Reshaping a nanobody against a bacterial CRM domain

The target is a bacterial protein containing a CRM domain, a small fold known for binding RNA. The site considered here spans two helices and nearby loops, and it mixes charged, polar and hydrophobic side chains.

Target sequence: MLTGKQKRFLRAQANVLRPLMQIGKNELTDNFLKQLLPALEKRELIKISILQNTDLTPKQVAQWLVDQNLDLEVPQTIGHSLLVYRPASKEKYQVISKKVQAI

Starting nanobody sequence: QVQLVESGGGVVQTGDSLMLSCTVSGHIFSTALMGWFRQTPRKQREFVAAIFRDSDVTIYGNSVKGRFTVSRDNAKNMVYLRMNSLKPEDTAVYFCAVSQSDSGGVSYEKRYDYWGQGTQVTVSS

Computed backbone of the complex, before any changes:
């Protein structure tokens, strides 16, 4: 469980991130996880944009991600985008998560 | 009709490694999710690891990240769990499980439709 200070640290990163992935309607399935989880393993923190021609909201995407129960955190939603955090399992990719643990 | 049989359990020492195997028989979808859970007395089953049949994406519970590796051999219909750096806290009955659904949390026990009978792993100090 992330503290408020840790969440603020993660949110501060949002200004320098470009969306890495896009999501549209009907993409909240295992296929999205198969793309998302490898990306999170390497980067730990990514920004996802939601296609504007869908009724899908950042809150709905965030809720779906949390419901997976995979240690996924959504520290921020802004406009049609959300920030997704998951600590890497391999030590060589644990860059942001090591900074988070030091807070 | 899917049947799961675990093997490879036993008694080992702290620090040892062990590999569990799960034979999957019957018809499973190419997109099936294959997982490992464990249970100690008086506790609910704890998620350990999972792998998709059609992807190399692997998922681990927090207590085993970095120590355990899940893998599969689709030609043999096998799922494996290699357990390194074993601790007394890893002592449990280990269950293989399969989900043929594409929805629900991948670490939730309720996601999985088929279960094996389990194999005991005991780690001595």
């Amino acid at each position: 469980m992330l503290t408020g200070k840790q969440k603020r640290f993660l949110r501060a990163q949002a200004n320098v991130l470009r969306p890495l992935m896009q999501i549209g309607k009907n993409e909240l399935t295992d296929n999205f996880l198969k793309q998302l989880l490898p990306a999170l393993e390497k980067r730990e923190l990514i920004k996802i944009s939601i296609l504007q021609n869908t009724d899908l909201t950042p809150k709905q995407v965030a809720q779906w991600l949390v419901d997976q129960n995979l240690d996924l955190e959504v520290p921020q939603t802004i406009g049609h985008s959300l920030l997704v955090y998951r600590p890497a399992s391999k030590e060589k990719y644990q860059v942001i998560s090591k900074k988070v643990q030091a807070i | 009709q899917v049947q799961l049989v675990e093997s490879g359990g036993g008694v080992v020492q702290t620090g040892d490694s062990l590999m569990l195997s799960c034979t999957v028989s019957g018809h499973i979808f190419s997109t099936a999710l294959m997982g490992w859970f464990r249970q100690t007395p008086r506790k609910q089953r704890e998620f350990v690891a999972a792998i998709f049949r059609d992807s190399d994406v692997t998922i681990y519970g927090n207590s085993v990240k970095g120590r355990f590796t899940v893998s599969r051999d689709n030609a043999k219909n096998m799922v494996y769990l290699r357990m390194n750096s074993l601790k007394p806290e890893d002592t449990a009955v280990y269950f293989c499980a399969v989900s043929q659904s594409d929805s629900g949390g991948v670490s939730y026990e309720k996601r999985y439709d088929y279960w094996g009978q389990g194999t005991q792993v005991t780690v001595s100090s």

None of these binders was made or assayed, so every structure and outcome is a computed prediction. Residues are numbered sequentially along each chain, without an antibody numbering scheme. Substitutions are always in the binder, whose recognition loops are CDR1, CDR2 and CDR3. Each design is built from and compared with the reference, the best design so far, which is initially the starting nanobody.

Design 1. In CDR2, F52 rests against target D30 and K34, and binder D54 forms a salt bridge with that lysine. How does F52W/D54V alter recognition of the target?

Result: Predicted recognition is about the same, and the reference stays. W52 keeps the packing and adds a hydrogen bond to target D30, V54 has no lasting contact, and binder N62 gains a hydrogen bond to target D71. The new bonds may offset the lost salt bridge.

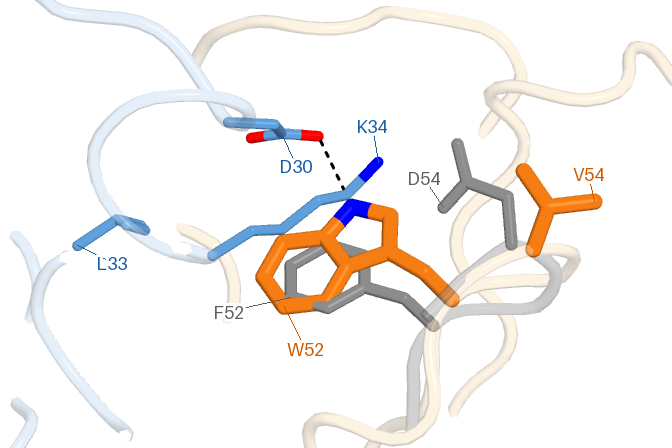
F52W/D54V beside target D30, L33 and K34, with old side chains in gray, new ones in orange and target residues in blue. Dashes in these pictures mark polar contacts in a single prediction; the description keeps to bonds found in a majority of the models.

Design 2. Binder F52 lies against target D30 and K34, while R111 in CDR3 forms a salt bridge with the same aspartate. Claim: F52Y/R111K binds better than the reference. Agree or disagree?

Result: Agree, it is predicted to bind better, and it becomes the reference. Y52 retains the packing and hydrogen-bonds to target D30, and K111 preserves the salt bridge, although binder V57 loses touch with target L37. The tyrosine hydroxyl plausibly suits the carboxylate, but neither substitution can be credited alone.

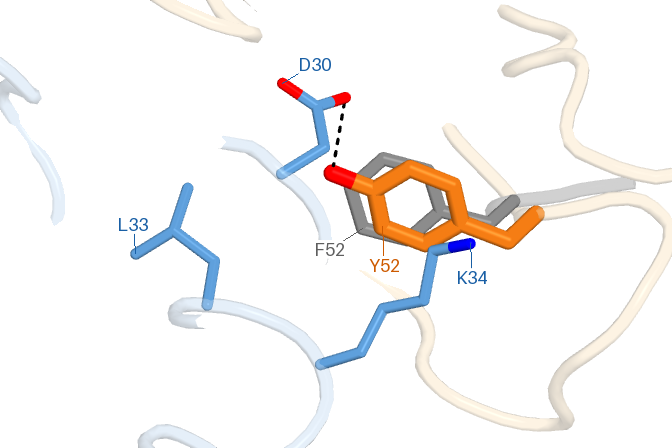
F52Y beside target D30, L33 and K34.

Design 3. T31 in CDR1 grazes target K34, and V106 in CDR3 sits against target L70. Is the T31L/V106I version a better binder than the reference?

Result: No, it is predicted to be poorer. L31 still only grazes the lysine, and I106 trades target L70 for target L33. Binder V57 and K65 gain contact with target L37 and S89, respectively. The larger isoleucine may fit less well, but the contacts give no clear explanation.

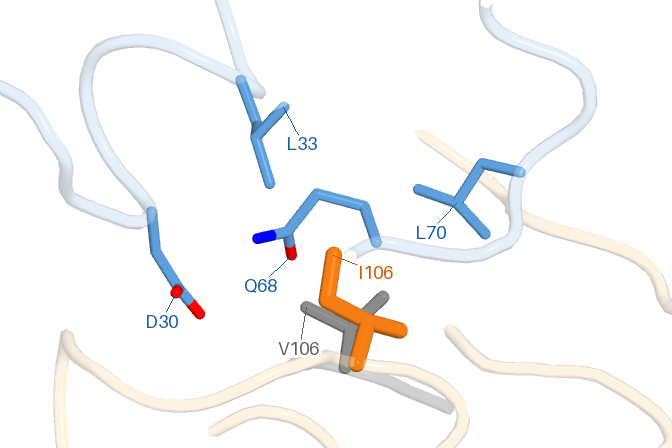
V106I with target D30, L33, Q68 and L70.

Design 4. Binder V106 touches target L70, while Y108, also in CDR3, hydrogen-bonds to the backbone of target D67 and leans on target N69. Suppose V106Y/Y108F were introduced. What would happen to binding?

Result: It is predicted to weaken greatly, and no reliable bound arrangement emerges. Tyrosine may be too bulky at 106, and phenylalanine at 108 lacks a hydroxyl for hydrogen bonding. Either could be responsible.

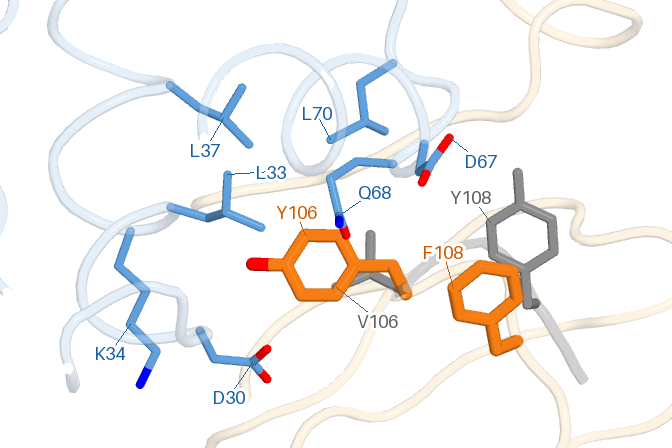
V106Y/Y108F with target residues including L33, D67, Q68 and L70.

Design 5. Binder D54 pairs with target K34, and S103 in CDR3 brushes target D30. Does D54G/S103L bind more tightly than the reference?

Result: No, it is predicted to bind far less tightly, and its placement on the target is uncertain. Removing a charge pair and putting a hydrophobic side chain near an aspartate could both contribute.

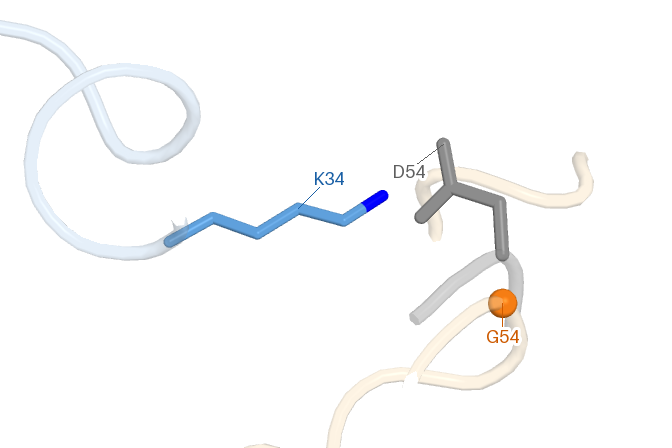
D54G beside target K34.

Design 6. In CDR3, D102 touches target T29 and shares a backbone-to-backbone hydrogen bond with target D30. Binder G104 lightly contacts target D30 and Q68. How does D102H/G104V alter recognition?

Result: Predicted recognition worsens sharply, leaving no trustworthy complex to inspect. The loop may need the small size and flexibility of glycine, though the histidine could also be at fault.

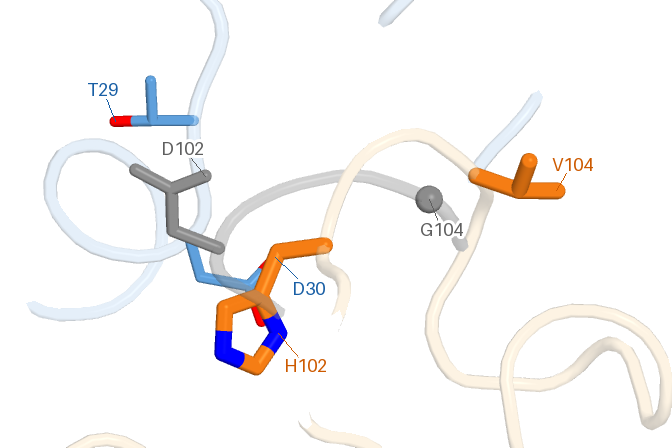
D102H/G104V beside target T29 and D30.

Design 7. Binder D102 again starts against target T29, with its backbone bonded to that of target D30. Claim: D102L alone improves on the reference. Agree or disagree?

Result: Disagree; predicted binding is worse. The backbone bond survives, but contact with target T29 disappears, as does that between binder S55 and target K34. Leucine may suit this polar edge less well than aspartate does.

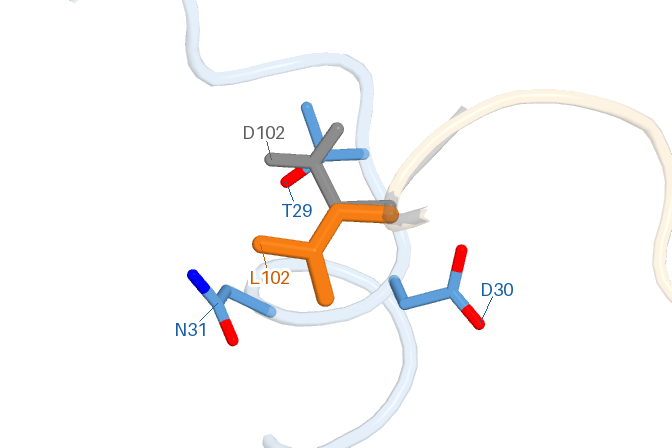
D102L with target T29, D30 and N31.

Design 8. Binder D54 makes its salt bridge to target K34. Is the version carrying D54V as its only new substitution a better binder than the reference?

Result: No, it is predicted to be much poorer, with no dependable binding position. Loss of the salt bridge is the likely cause. The same substitution is tolerated in design 1, alongside binder W52 and R111, so its cost appears to depend on the surrounding residues.

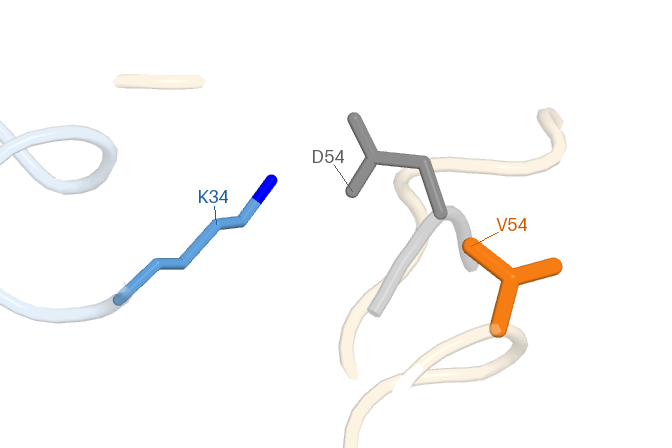
D54V beside target K34.

Design 9. I59 in CDR2 nestles against target L37 and L70. Suppose I59F were introduced. What would happen to binding?

Result: It is expected to weaken. F59 keeps both leucines and reaches target L33, and binder V57 regains target L37. However, binder S107 loses a hydrogen bond to the backbone of target Q68, and binder Y108 loses its packing with target N69. The larger ring may gain its contacts by displacing CDR3.

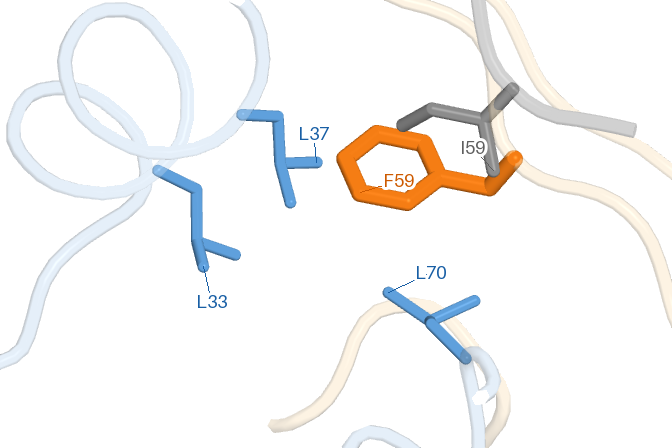
I59F with target L33, L37 and L70.

Design 10. Binder Y52 hydrogen-bonds to target D30 and lies against it and target K34, while binder V106 contacts target L70. Does Y52D/V106E bind more tightly than the reference?

Result: No, modelled binding is far weaker, and no convincing complex forms. One new carboxylate would face an aspartate and the other a hydrophobic patch, so both are plausible liabilities.

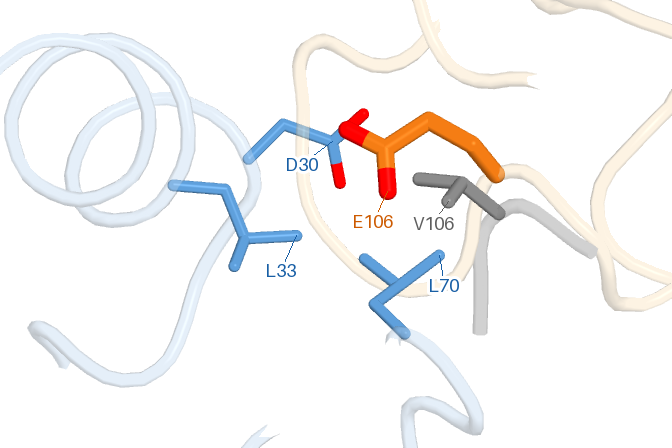
V106E laid onto the reference's pose, with target D30, L33 and L70.

Design 11. The binder's own L33, in CDR1, only just reaches target D30. How does L33K alter recognition?

Result: Predicted recognition improves, and this design becomes the reference. K33 lies against target D30 and forms a salt bridge with it, while binder K111 gives up its own. Binder S103 and G104 gain backbone hydrogen bonds to target D30, and binder G105 gains one to target Q68. A well-placed positive charge probably anchors the aspartate and helps CDR3 settle beside it.

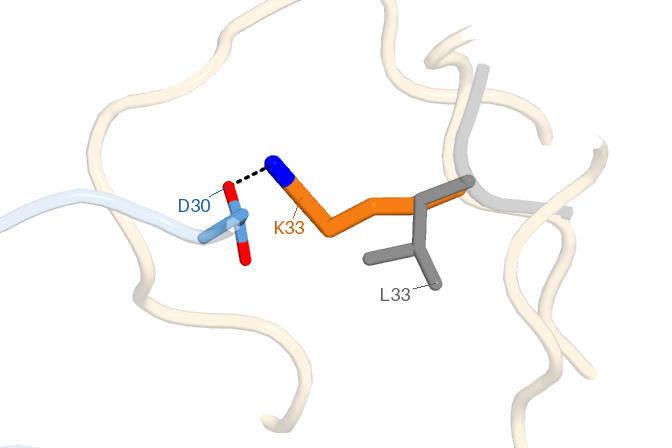
Binder L33K beside target D30.

Design 12. In CDR3, S101 makes glancing contact with target D30, as binder S107 does with target Q68 and N69. Claim: S101H/S107N binds better than the reference. Agree or disagree?

Result: Disagree; it is predicted to bind much worse. H101 remains marginal, while N107 hydrogen-bonds to the backbone of target Q68 and N69. Binder D102 gains target T29 and swaps its backbone-to-backbone bond for another hydrogen bond to the backbone of target D30. Target L70 now meets binder I59 instead of V106, and binder Y108 loses target Q68. These shifts suggest that CDR3 is seated less favorably.

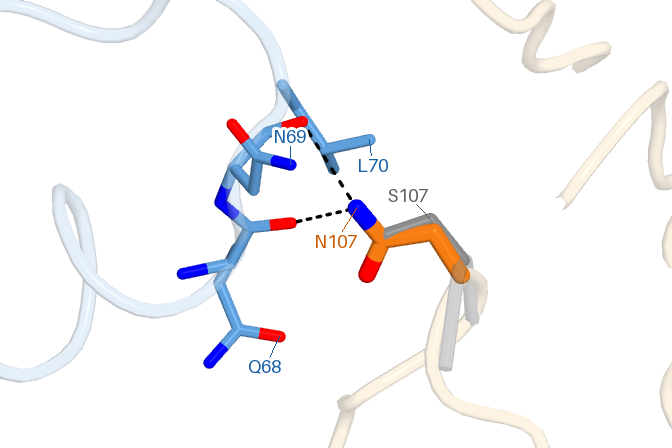
S107N with target Q68, N69 and L70.

Design 13. Binder S103 and G104 both make backbone hydrogen bonds to target D30. Is the S103K/G104N version a better binder than the reference?

Result: No, it is predicted to be far poorer and cannot be placed with confidence. Although lysine complements the aspartate's charge, larger side chains may distort the turn that presents these backbone groups.

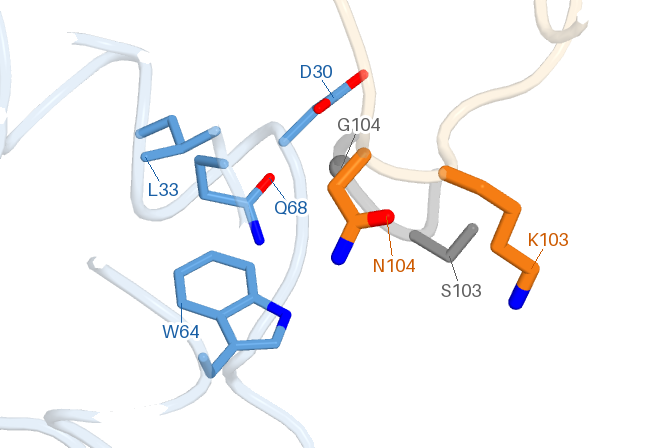
S103K/G104N with target D30, L33, W64 and Q68.

Design 14. Binder D102 bonds backbone to backbone with target D30, and binder S107 skims target Q68 and N69. Suppose D102N/S107H were introduced. What would happen to binding?

Result: It is expected to weaken greatly. N102 keeps its bond, adds another to the backbone of target D30 and touches target T29. H107 bonds to the backbone of target D67 and Q68 and presses against target Q68 and N69, which binder Y108 no longer packs against. Binder I59 again replaces V106 at target L70. As in design 12, a larger residue at 107 may displace useful neighbors, though neither design isolates it.

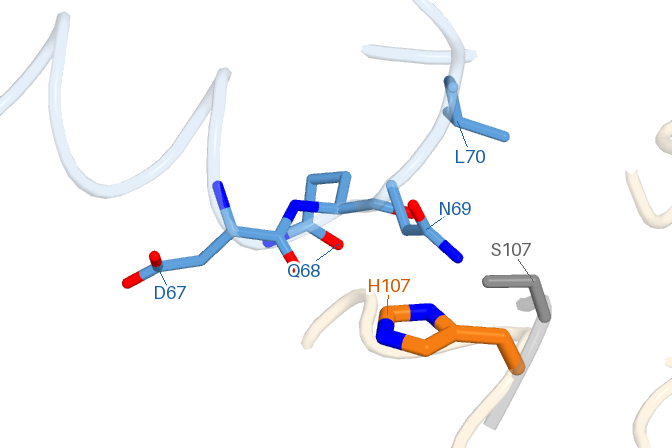
S107H with target D67, Q68, N69 and L70.

Design 15. Binder I59 touches target L37, while binder Y108 bonds to the backbone of target D67 and rests on target Q68 and N69. Does I59T/Y108R bind more tightly than the reference?

Result: No, it is predicted to bind less tightly. T59 contacts target L70 instead of L37, and R108 keeps the hydrogen bond but loses the ring's packing. Poorer surface fit at either position could explain the decline.

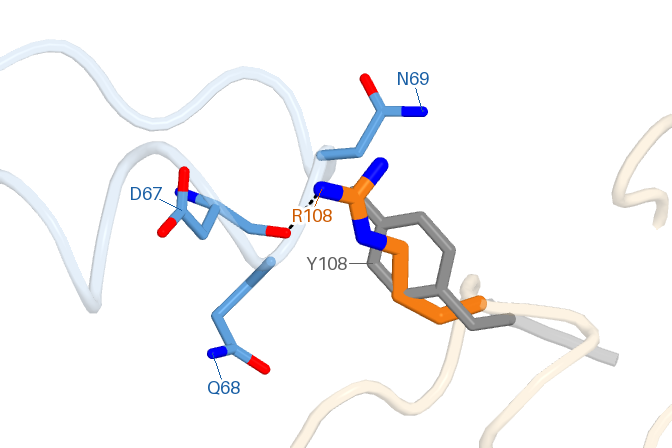
Y108R with target D67, Q68 and N69.

Design 16. Binder K33 and Y52 hold target D30 by a salt bridge and a hydrogen bond, respectively, and the ring also touches target K34. How does K33Y/Y52R alter recognition?

Result: Predicted recognition worsens greatly, with no credible bound structure. The pair still offers a positive charge and an aromatic ring, which suggests that their exact placement matters.

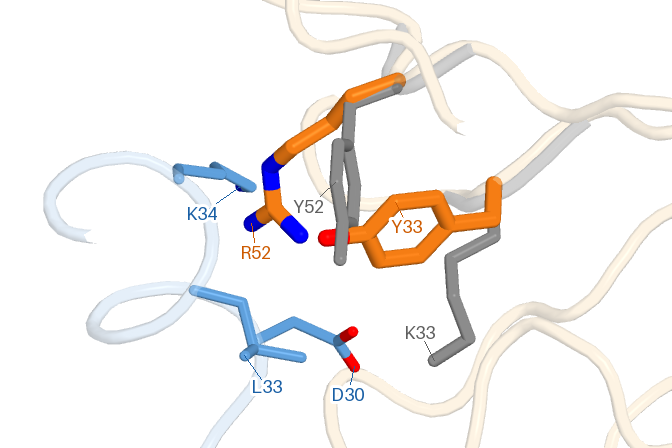
K33Y/Y52R laid onto the reference's pose, with target D30, L33 and K34.

The best overall is design 11, which carries L33K/F52Y/R111K. It is predicted to bind far better than the starting nanobody, and its interface is modelled with confidence.

Final sequence: QVQLVESGGGVVQTGDSLMLSCTVSGHIFSTAKMGWFRQTPRKQREFVAAIYRDSDVTIYGNSVKGRFTVSRDNAKNMVYLRMNSLKPEDTAVYFCAVSQSDSGGVSYEKKYDYWGQGTQVTVSS

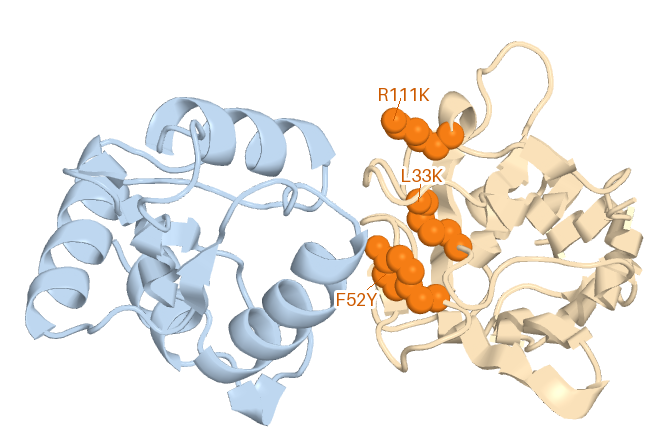
The whole final complex, with the target in pale blue, the binder in pale orange and the side chains that differ from the start as orange spheres.

The predictions favor a binder organized around target D30, with lysine at binder position 33, a hydrogen-bonding aromatic ring at 52, and backbone bonds from a compact turn at 102 to 104. Target K34 is well served by aspartate at binder position 54. Target L37 and L70 suit moderately sized hydrophobic residues, here binder V57, I59 and V106. Along target D67 to N69, the favored pairing is a small serine at binder position 107 and tyrosine at 108.

The predictions argue against enlarging the small CDR3 residues, placing acids opposite target D30 or the leucine patch, and removing the salt bridge to target K34 without compensation, although much of this evidence comes from paired substitutions. They also disfavor new contacts that come at the expense of the packing of binder V106 and Y108.